# Minibinder design against D,D-heptose 1,7-bisphosphate phosphatase

Target, a bacterial D,D-heptose 1,7-bisphosphate phosphatase: MPNKAIFFDRDGTLNVDVHYLHDPAEFAWTEGAVEAIRWANAHGFLVIVVTNQSGIARGYYGEDSVRRLHDWMNAELAQHGAHIDAFYYCPHHPEGRVPAYTRVCGCRKPAPGMLLRAITEHDIDPAASLMIGDAARDVMAAKQAGVRGVRYVGGSLADCVREALAS

Starting binder, 72 residues: MTPKQQFQILVLPAPEAFLMIFRLLQQGKNVTFEEFKNTMLNSLEKQGYDTTKYDEKDVDEVLRKELDELKD

Folding the sequences together gives this model.
């Protein structure tokens, strides 16, 4: 049976956006973010992060820094009985400074590649799933992947999730 | 929900205009804020939304953030 998922943007949705965040010392959860994840865990949703990380292409930090931050996030969530099932990030940018990551790609939102990859890898039904993000590019990436997109504009992220699913 | 937050949500109904700007940026074209703003507002108005009921400072803040994120 296919899975259902809640996809989350990271910066500005799960965590306060401090631009090019890669250090756990600068990390702060958005209001209701841990509760939103725990709620999703308890209601049969896979929780999947999809995040643009152009700082990698720009040379500000590497993929290992992003992976360490994501491991740290799950360690923090575990203390609250919650977890993220998978993380996807796009390291690319067409105007980057690191040649290996300087390109046009299919994964940098609003392109849908990260969602499409997660859908395949986790056997997800896109029609039973939703994407939550604070930017138009998040909703547009979801739309192109056949996933309902929901714009987060502030307040409790847990309320945003519950309201989106109640309608 | 504040009028600014209402406008943030309103940007979502203009997907074709947004994705057109994204493709131009991927091609290396320079897209100014005024070009982006006009494209987005014209698309919304063509769909029947009244964009003049929002404060221009809020519209500009939302759209500058959207363009900056699209370029980033």
């Amino acid at each position: 049976m296919p899975n259902k998922a809640i996809f989350f943007d990271r910066d500005g949705t799960l965590n306060v956006d401090v631009h090019y965040l890669h250090d756990p010392a600068e990390f702060a959860w958005t209001e209701g973010a841990v509760e939103a994840i725990r709620w999703a865990n308890a209601h049969g949703f896979l929780v999947i992060v999809v995040t643009n990380q152009s700082g990698i292409a720009r040379g500000y930090y590497g993929e290992d820094s992003v992976r360490r931050l994501h491991d740290w996030m799950n360690a923090e969530l575990a203390q609250h009985g919650a977890h993220i099932d998978a993380f996807y990030y796009c390291p690319h940018h067409p105007e980057g400074r690191v040649p290996a990551y300087t390109r046009v790609c299919g994964c940098r939102k609003p392109a849908p590649g990260m969602l499409l990859r997660a859908i395949t890898e986790h056997d997800i039904d896109p029609a039973a799933s939703l994407m939550i993000g604070d930017a138009a590019r998040d909703v547009m990436a979801a739309k192109q992947a056949g996933v309902r997109g929901v714009r987060y504009v502030g307040g409790s992220l847990a309320d945003c999730v519950r309201e989106a699913l109640a309608s | 929900m504040t009028p600014k937050q209402q406008f943030q949500i309103l940007v979502l109904p203009a997907p074709e205009a947004f994705l057109m700007i994204f493709r131009l940026l991927q091609q290396g074209k320079n897209v100014t804020f005024e070009e982006f703003k006009n494209t987005m507002l014209n698309s919304l108005e063509k769909q029947g939304y009244d964009t003049t009921k929002y404060d221009e400072k809020d519209v500009d803040e939302v759209l500058r953030k959207e363009l900056d994120e699209l370029k980033d």

The site combined a largely nonpolar patch of the target (P110, A136, V139, M140) with charged residues (D134, R137, K143, R151) and a polar region around Y20, S54, R58 and H93. The binder's helix 1 lay against R151 and V153, helix 2 covered P110 and M140, and helix 4 led past D134 to the polar region.

All structures and effects described here were computed, and none was measured experimentally. Each mutant was compared with its parent, the best design up to that point.

## 1. F18I

F18I was expected to reduce affinity. In the parent, F18 of binder helix 2 rested against the target's P110, A136, R137 and M140, whereas isoleucine reached only M140. The smaller, branched side chain probably covered too little of this patch.

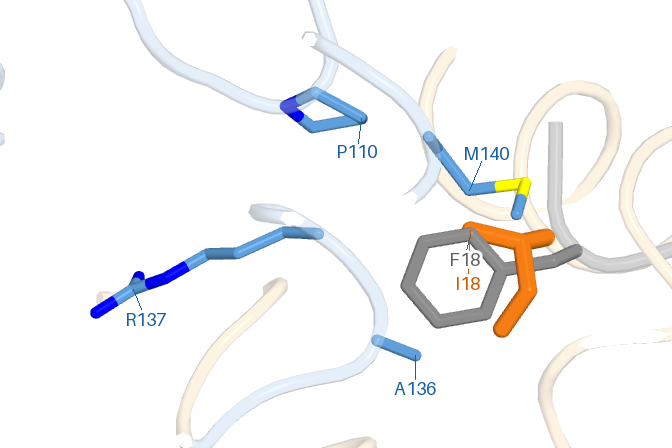
F18I beside target P110, A136, R137 and M140, with the old side chain gray, the new one orange and target residues blue. Only one of the repeated predictions is pictured each time, with dashes for its possible hydrogen bonds; some don't hold up in repeat predictions, and the text doesn't count them.

## 2. F18V

F18V was predicted to be severely damaging. Valine also touched only the target's M140, and the binder's I9 and P15 lost their contacts with R151 and K143, respectively. Shrinking this side chain further seemed to loosen the neighboring interface too.

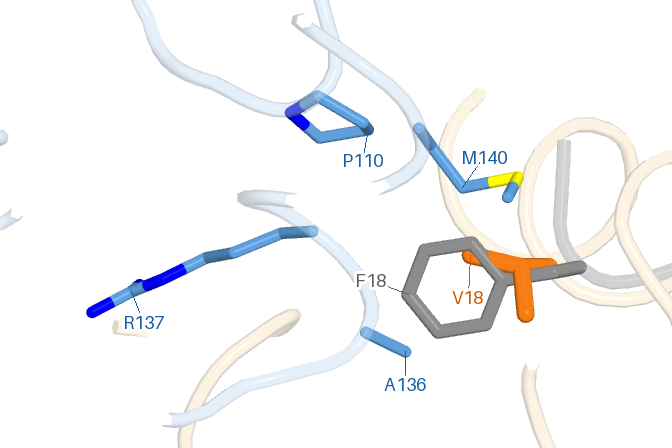
F18V with target P110, A136, R137 and M140.

## 3. F22L+D72N

The predicted effect of F22L+D72N was strongly negative. L22, in helix 2, still touched the target's P110, but binder F18 no longer did, and P15 left M140 and K143. At the binder's C-terminus, neutral N72 kept a hydrogen bond to Y20 but gave up the salt bridge to R58. A new salt bridge between binder E69 and R137 evidently did not compensate. Either change could have caused the decline.

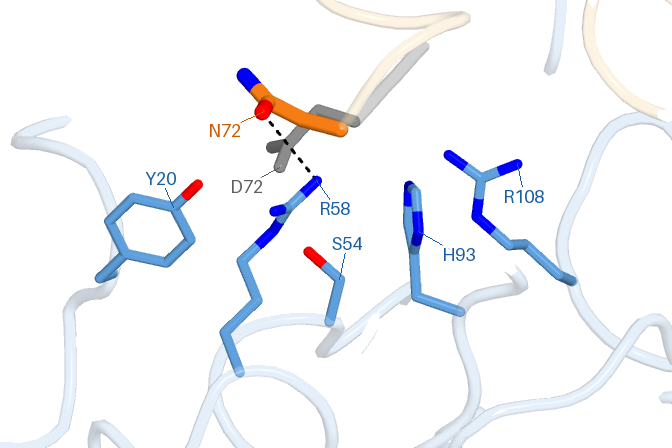
D72N with target Y20, S54, R58, H93 and R108.

## 4. L70V

L70V was expected to reduce affinity sharply. This helix 4 residue retained its backbone hydrogen bond to the target's R108 but no longer reached P110. Leucine's extra length probably mattered for covering the proline ring, and valine is also less favorable in a helix.

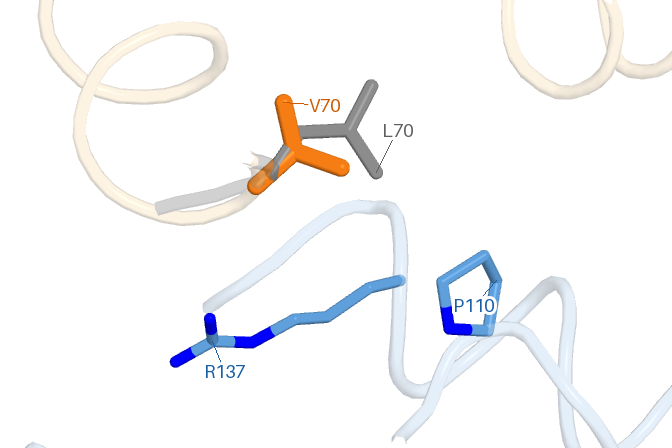
L70V with target P110 and R137.

## 5. V11I+E66N

V11I+E66N was predicted to be highly damaging. In helix 1, I11 settled against the target's A136, which valine had only grazed. In helix 4, N66 preserved the hydrogen bond to the A136 backbone but lost both the packing on that residue and the salt bridge to R151. Binder I9 also left R151. The missing charge was a plausible cause, although the changes were not separated.

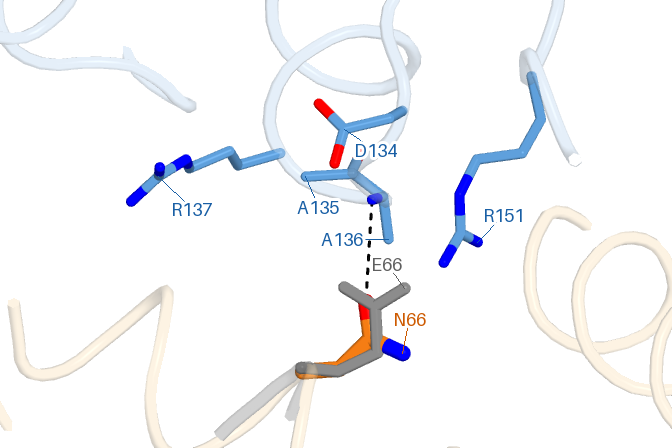
E66N with target D134, A135, A136, R137 and R151.

## 6. Q26E

Q26E was expected to enhance affinity, and this mutant became the parent. Glutamine and glutamate both lay against the target's V104 from binder helix 2, so the contacts did not explain the gain. A negative charge may have suited the nearby R108, but no salt bridge appeared.

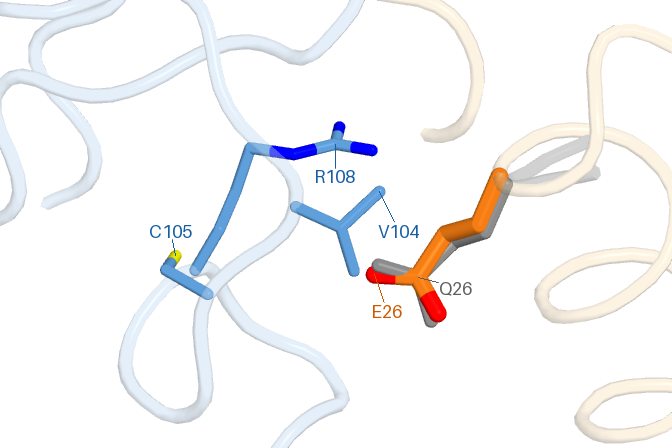
Q26E with target V104, C105 and R108.

## 7. E66P

For E66P, the predicted effect was strongly negative. The mutant could not be placed on the target with confidence, so its contacts were unknown. Proline removed the carboxylate that had paired with the target's R151 and, lacking a backbone NH, may also have distorted helix 4.

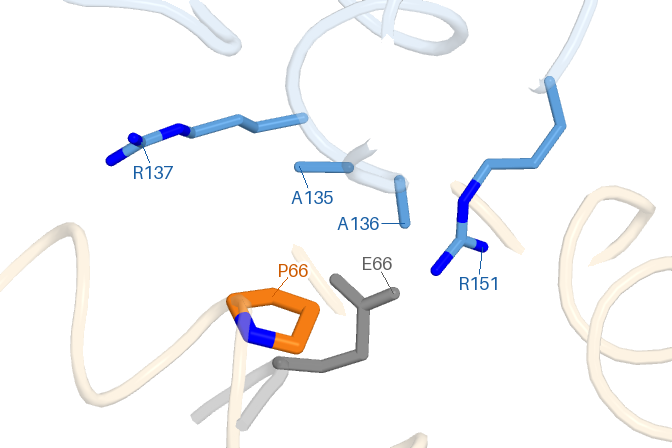
E66P, overlaid on the parent's pose, with target A135, A136, R137 and R151.

## 8. V11L

V11L was predicted to be tolerated, with no clear gain, and was not retained. Valine had only brushed the target's A136 and R151, and leucine brushed R151 alone. Position 11 appeared too peripheral for this exchange to matter.

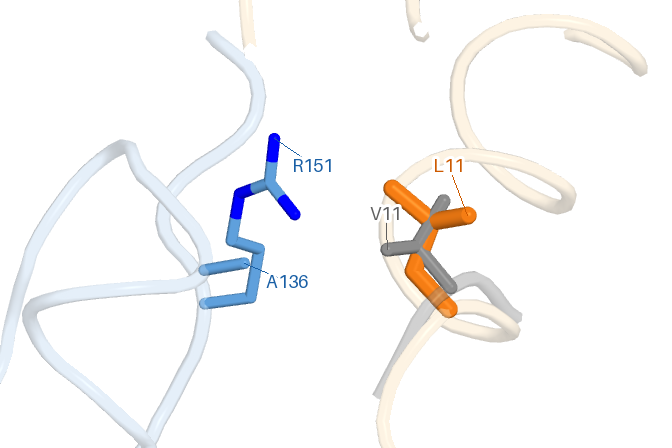
V11L with target A136 and R151.

## 9. E66D+E69D

E66D+E69D was predicted to be advantageous, and both changes entered the parent. D66 gave up its contacts with the target's A136 but maintained the salt bridge to R151, against which binder Q8 and L12 now packed. E69 had sat close to the target's acidic D17 and D134. The shorter D69 avoided them while keeping its packing and backbone hydrogen bond with R137.

Relief of like-charge repulsion was a reasonable explanation, though neither change was tested alone. The gain came despite lost packing of binder I9 on V153 and D72 on Y20.

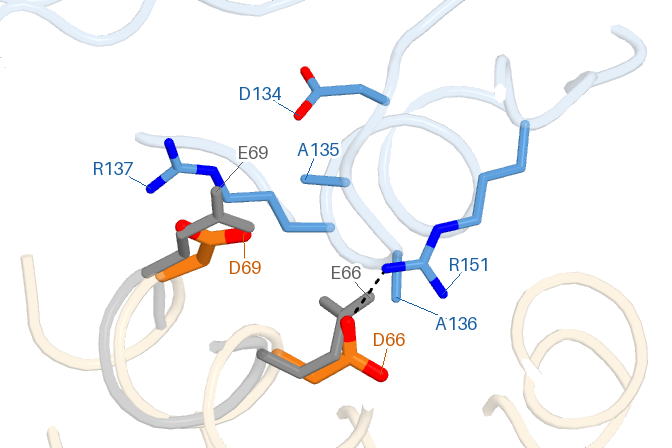
E66D+E69D with target D134, A135, A136, R137 and R151.

## 10. F18L

The predicted effect of F18L was negative. Leucine held on to the target's A136 and M140 but fell short of P110 and R137, while binder D72 regained its packing on Y20. Like isoleucine and valine, leucine seemed an inadequate substitute for a broad aromatic ring.

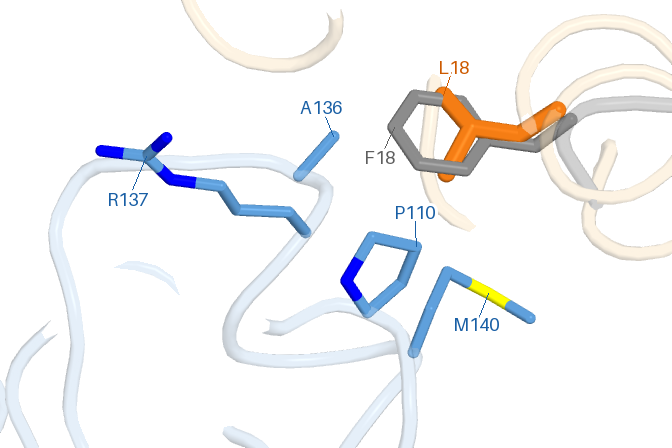
F18L with target P110, A136, R137 and M140.

## 11. D66V

D66V was expected to reduce affinity greatly. Valine packed against the target's A136 but could not form the salt bridge to R151. Binder Q8 and L12 lost their packing on that arginine, and K65 lost its salt bridge to D134. This single change supported the idea that an acid at position 66 organized the surrounding contacts.

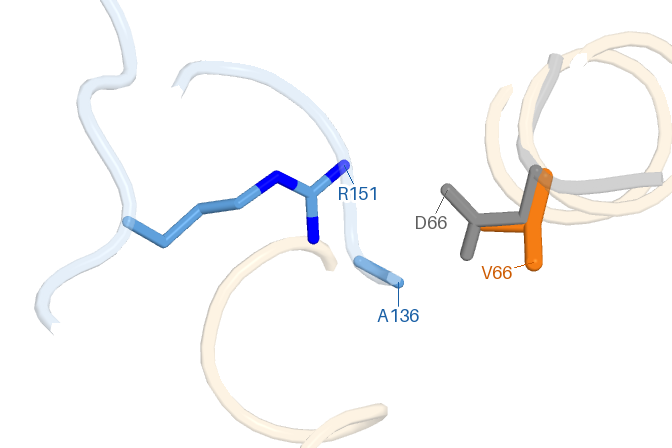
D66V with target A136 and R151.

## 12. P15E+F18W

P15E+F18W was predicted to be neutral, and the parent was kept. E15, in helix 2, stayed on the target's M140 and added packing and a salt bridge with K143, while binder L12 also reached M140. W18 contacted A136 and M140 but not P110 or R137, much as leucine had. Tryptophan's bulk may have made up for this, or the new salt bridge may have offset a loss.

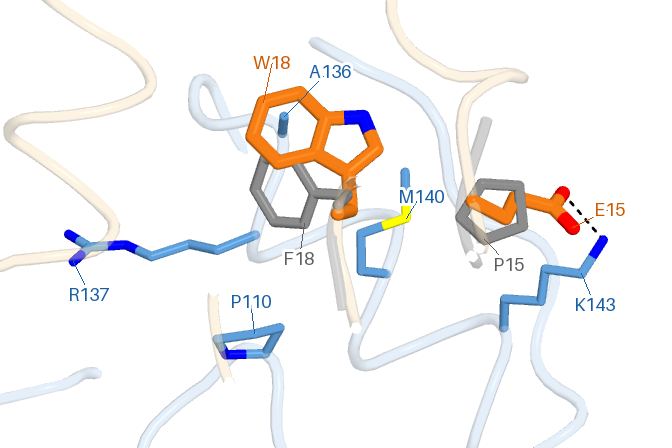
P15E+F18W with target P110, A136, R137, M140 and K143.

## 13. Q5I+D72Y

Q5I+D72Y was predicted to be damaging. I5, in helix 1, still lay on the target's V153 but could not hydrogen-bond to its backbone as glutamine had. Y72 packed against H19 and Y20 and bonded to the Y20 backbone, at the cost of aspartate's side-chain bond to S54 and salt bridge to R58. The added packing apparently did not repay the polar losses, whichever position mattered more.

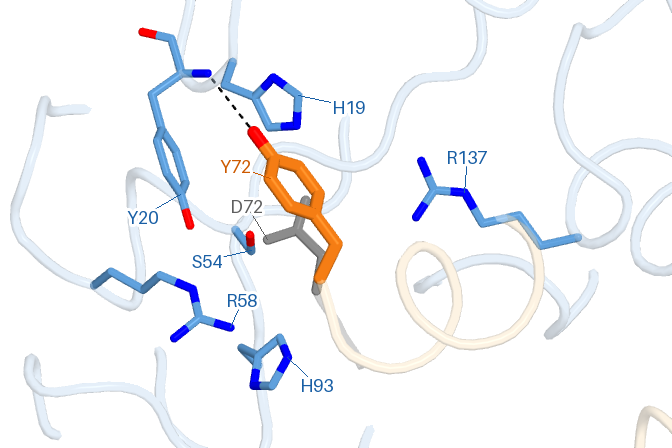
D72Y with target H19, Y20, S54, R58, H93 and R137.

## 14. E26L

E26L was expected to leave affinity essentially unchanged and was not carried forward. Leucine lay against the target's V104, as glutamate had. A negative charge was therefore apparently not required here, and leucine may have compensated by suiting the nonpolar valine.

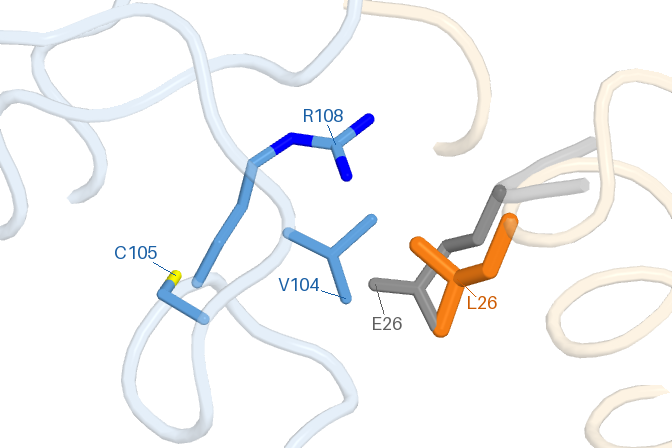
E26L with target V104, C105 and R108.

## 15. P13K

The predicted effect of P13K was positive, making this mutant the new parent. Neither residue had a persistent contact with the target, so the interface offered no direct explanation. Replacing a proline in helix 1 may have steadied the backbone next to the binder's L12.

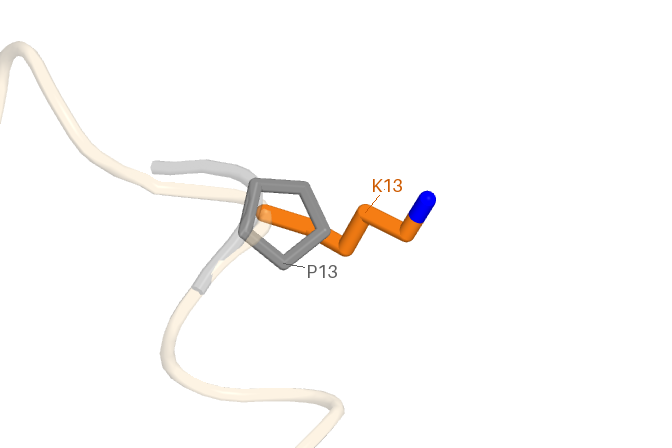
P13K, with no target residue near enough to be shown.

## 16. Q8M+P15E

Q8M+P15E was predicted to be tolerated without benefit, so neither change was adopted. M8, in helix 1, reproduced glutamine's packing on the target's R151 and V153. Its hydrogen bond to R151 came from the backbone and so survived. E15 again formed a salt bridge with K143, which may have been worth little in competition with water.

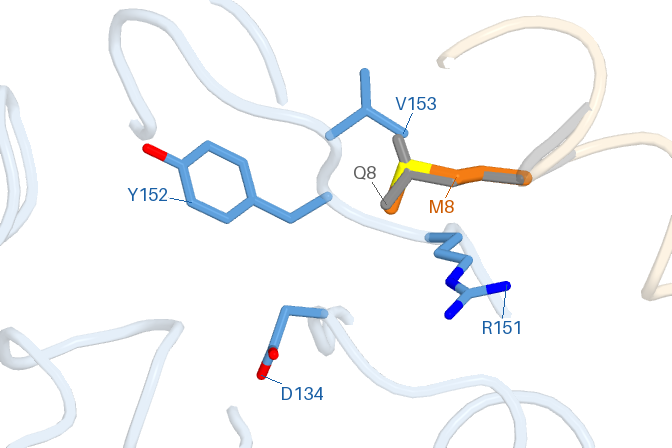
Q8M with target D134, R151, Y152 and V153.

## 17. F22L+D72L

F22L+D72L was expected to reduce affinity substantially. L22 kept the target's P110 but lost A111, and elsewhere in helix 2, P15 left K143 and L19 left Q144. L72 retained only packing on Y20, losing the hydrogen bonds to Y20, S54 and R108 and the salt bridge to R58. Both changes were plausible contributors, and helix 2 had now shed contacts in both mutants containing F22L.

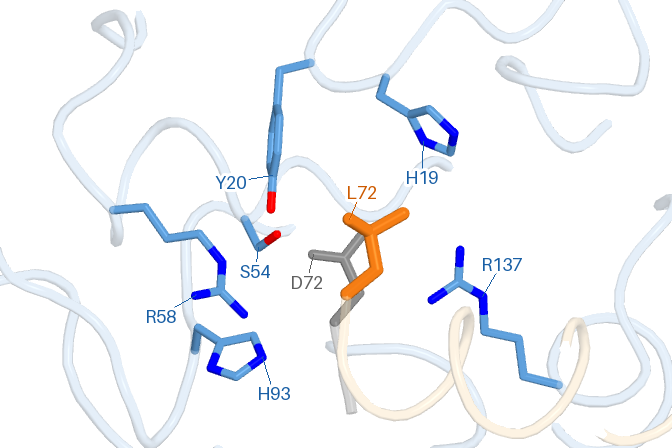
D72L with target H19, Y20, S54, R58, H93 and R137.

## 18. L19M

For L19M, the predicted effect was negligible, and leucine stayed in the parent. Methionine made the same contacts from helix 2 with the target's P110 and Q144, suggesting that either nonpolar side chain could fill this space.

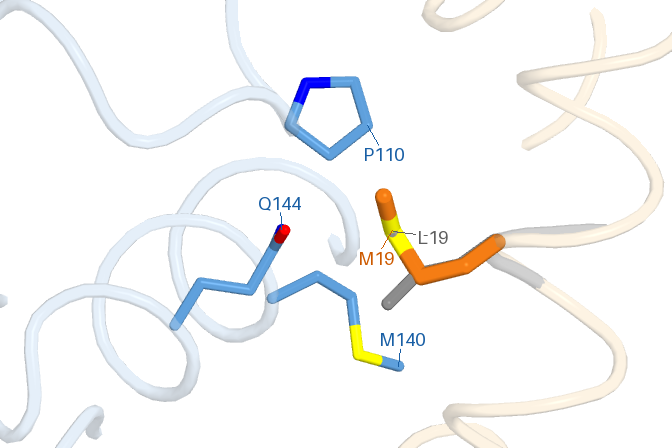
L19M with target P110, M140 and Q144.

## 19. K71M+D72N

K71M+D72N was predicted to be tolerated, but did not displace the parent. M71, at the end of helix 4, kept the backbone hydrogen bond to the target's H93 and lost the one to R58. N72 still bonded to Y20, S54 and R108, and a hydrogen bond to R58 replaced the salt bridge. Polar contacts thus seemed sufficient without the side-chain charge. This pointed toward F22L as the main liability in mutant 3, although the parents differed and F22L was never tested alone.

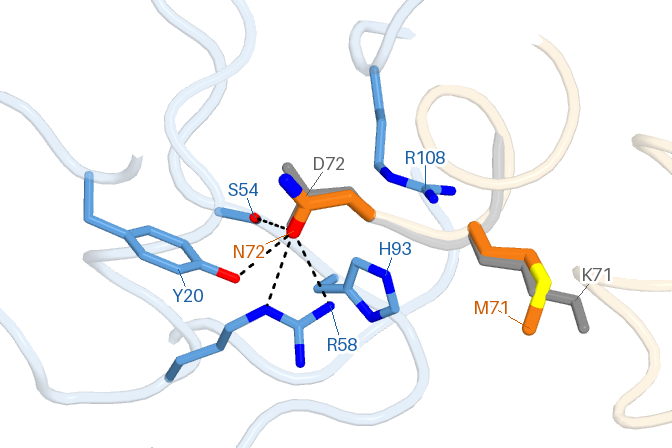
K71M+D72N with target Y20, S54, R58, H93 and R108.

## Final design

The best design was mutant 15, carrying P13K+Q26E+E66D+E69D. It was predicted to be much better than the starting binder, and its interface was modelled with confidence.

Final sequence: MTPKQQFQILVLKAPEAFLMIFRLLEQGKNVTFEEFKNTMLNSLEKQGYDTTKYDEKDVDEVLRKDLDDLKD

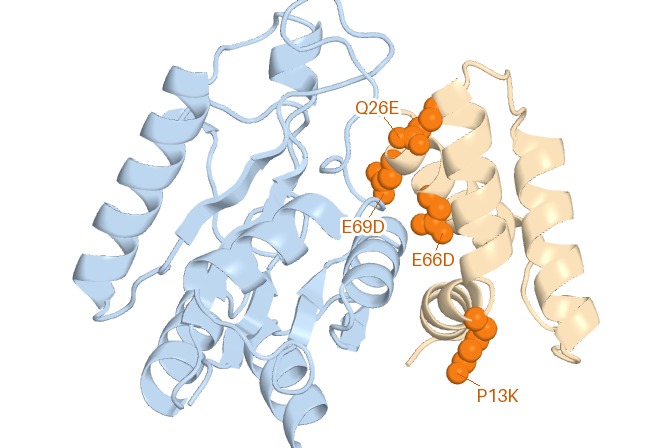
The final complex, with the target pale blue, the binder pale orange and side chains that differ from the start as orange spheres.

## What the target wants from a binder

The predictions favored large nonpolar side chains over the target's P110, A136 and M140. Binder F18 outperformed every aliphatic replacement tried, and tryptophan was tolerated alongside P15E. L70 was strongly preferred to valine, and F22 looked worth keeping, on evidence from double mutants only. Position 19 accepted leucine or methionine.

Among the polar contacts, the predictions favored an acid at binder position 66 to pair with the target's R151, best as D66 together with D69, which stayed clear of the target's D17 and D134. Position 72 suited a small hydrogen-bonding residue facing Y20, S54 and R58, either aspartate or, alongside K71M, asparagine. Glutamate or leucine served at position 26, and lysine was preferred to proline at 13. Positions 8, 11, 15 and 71 appeared more permissive.

The changes predicted to be worth avoiding were smaller side chains at 18 and 70, loss of the acid at 66 and, less certainly, leucine at 22 or bulky, largely nonpolar residues at 72.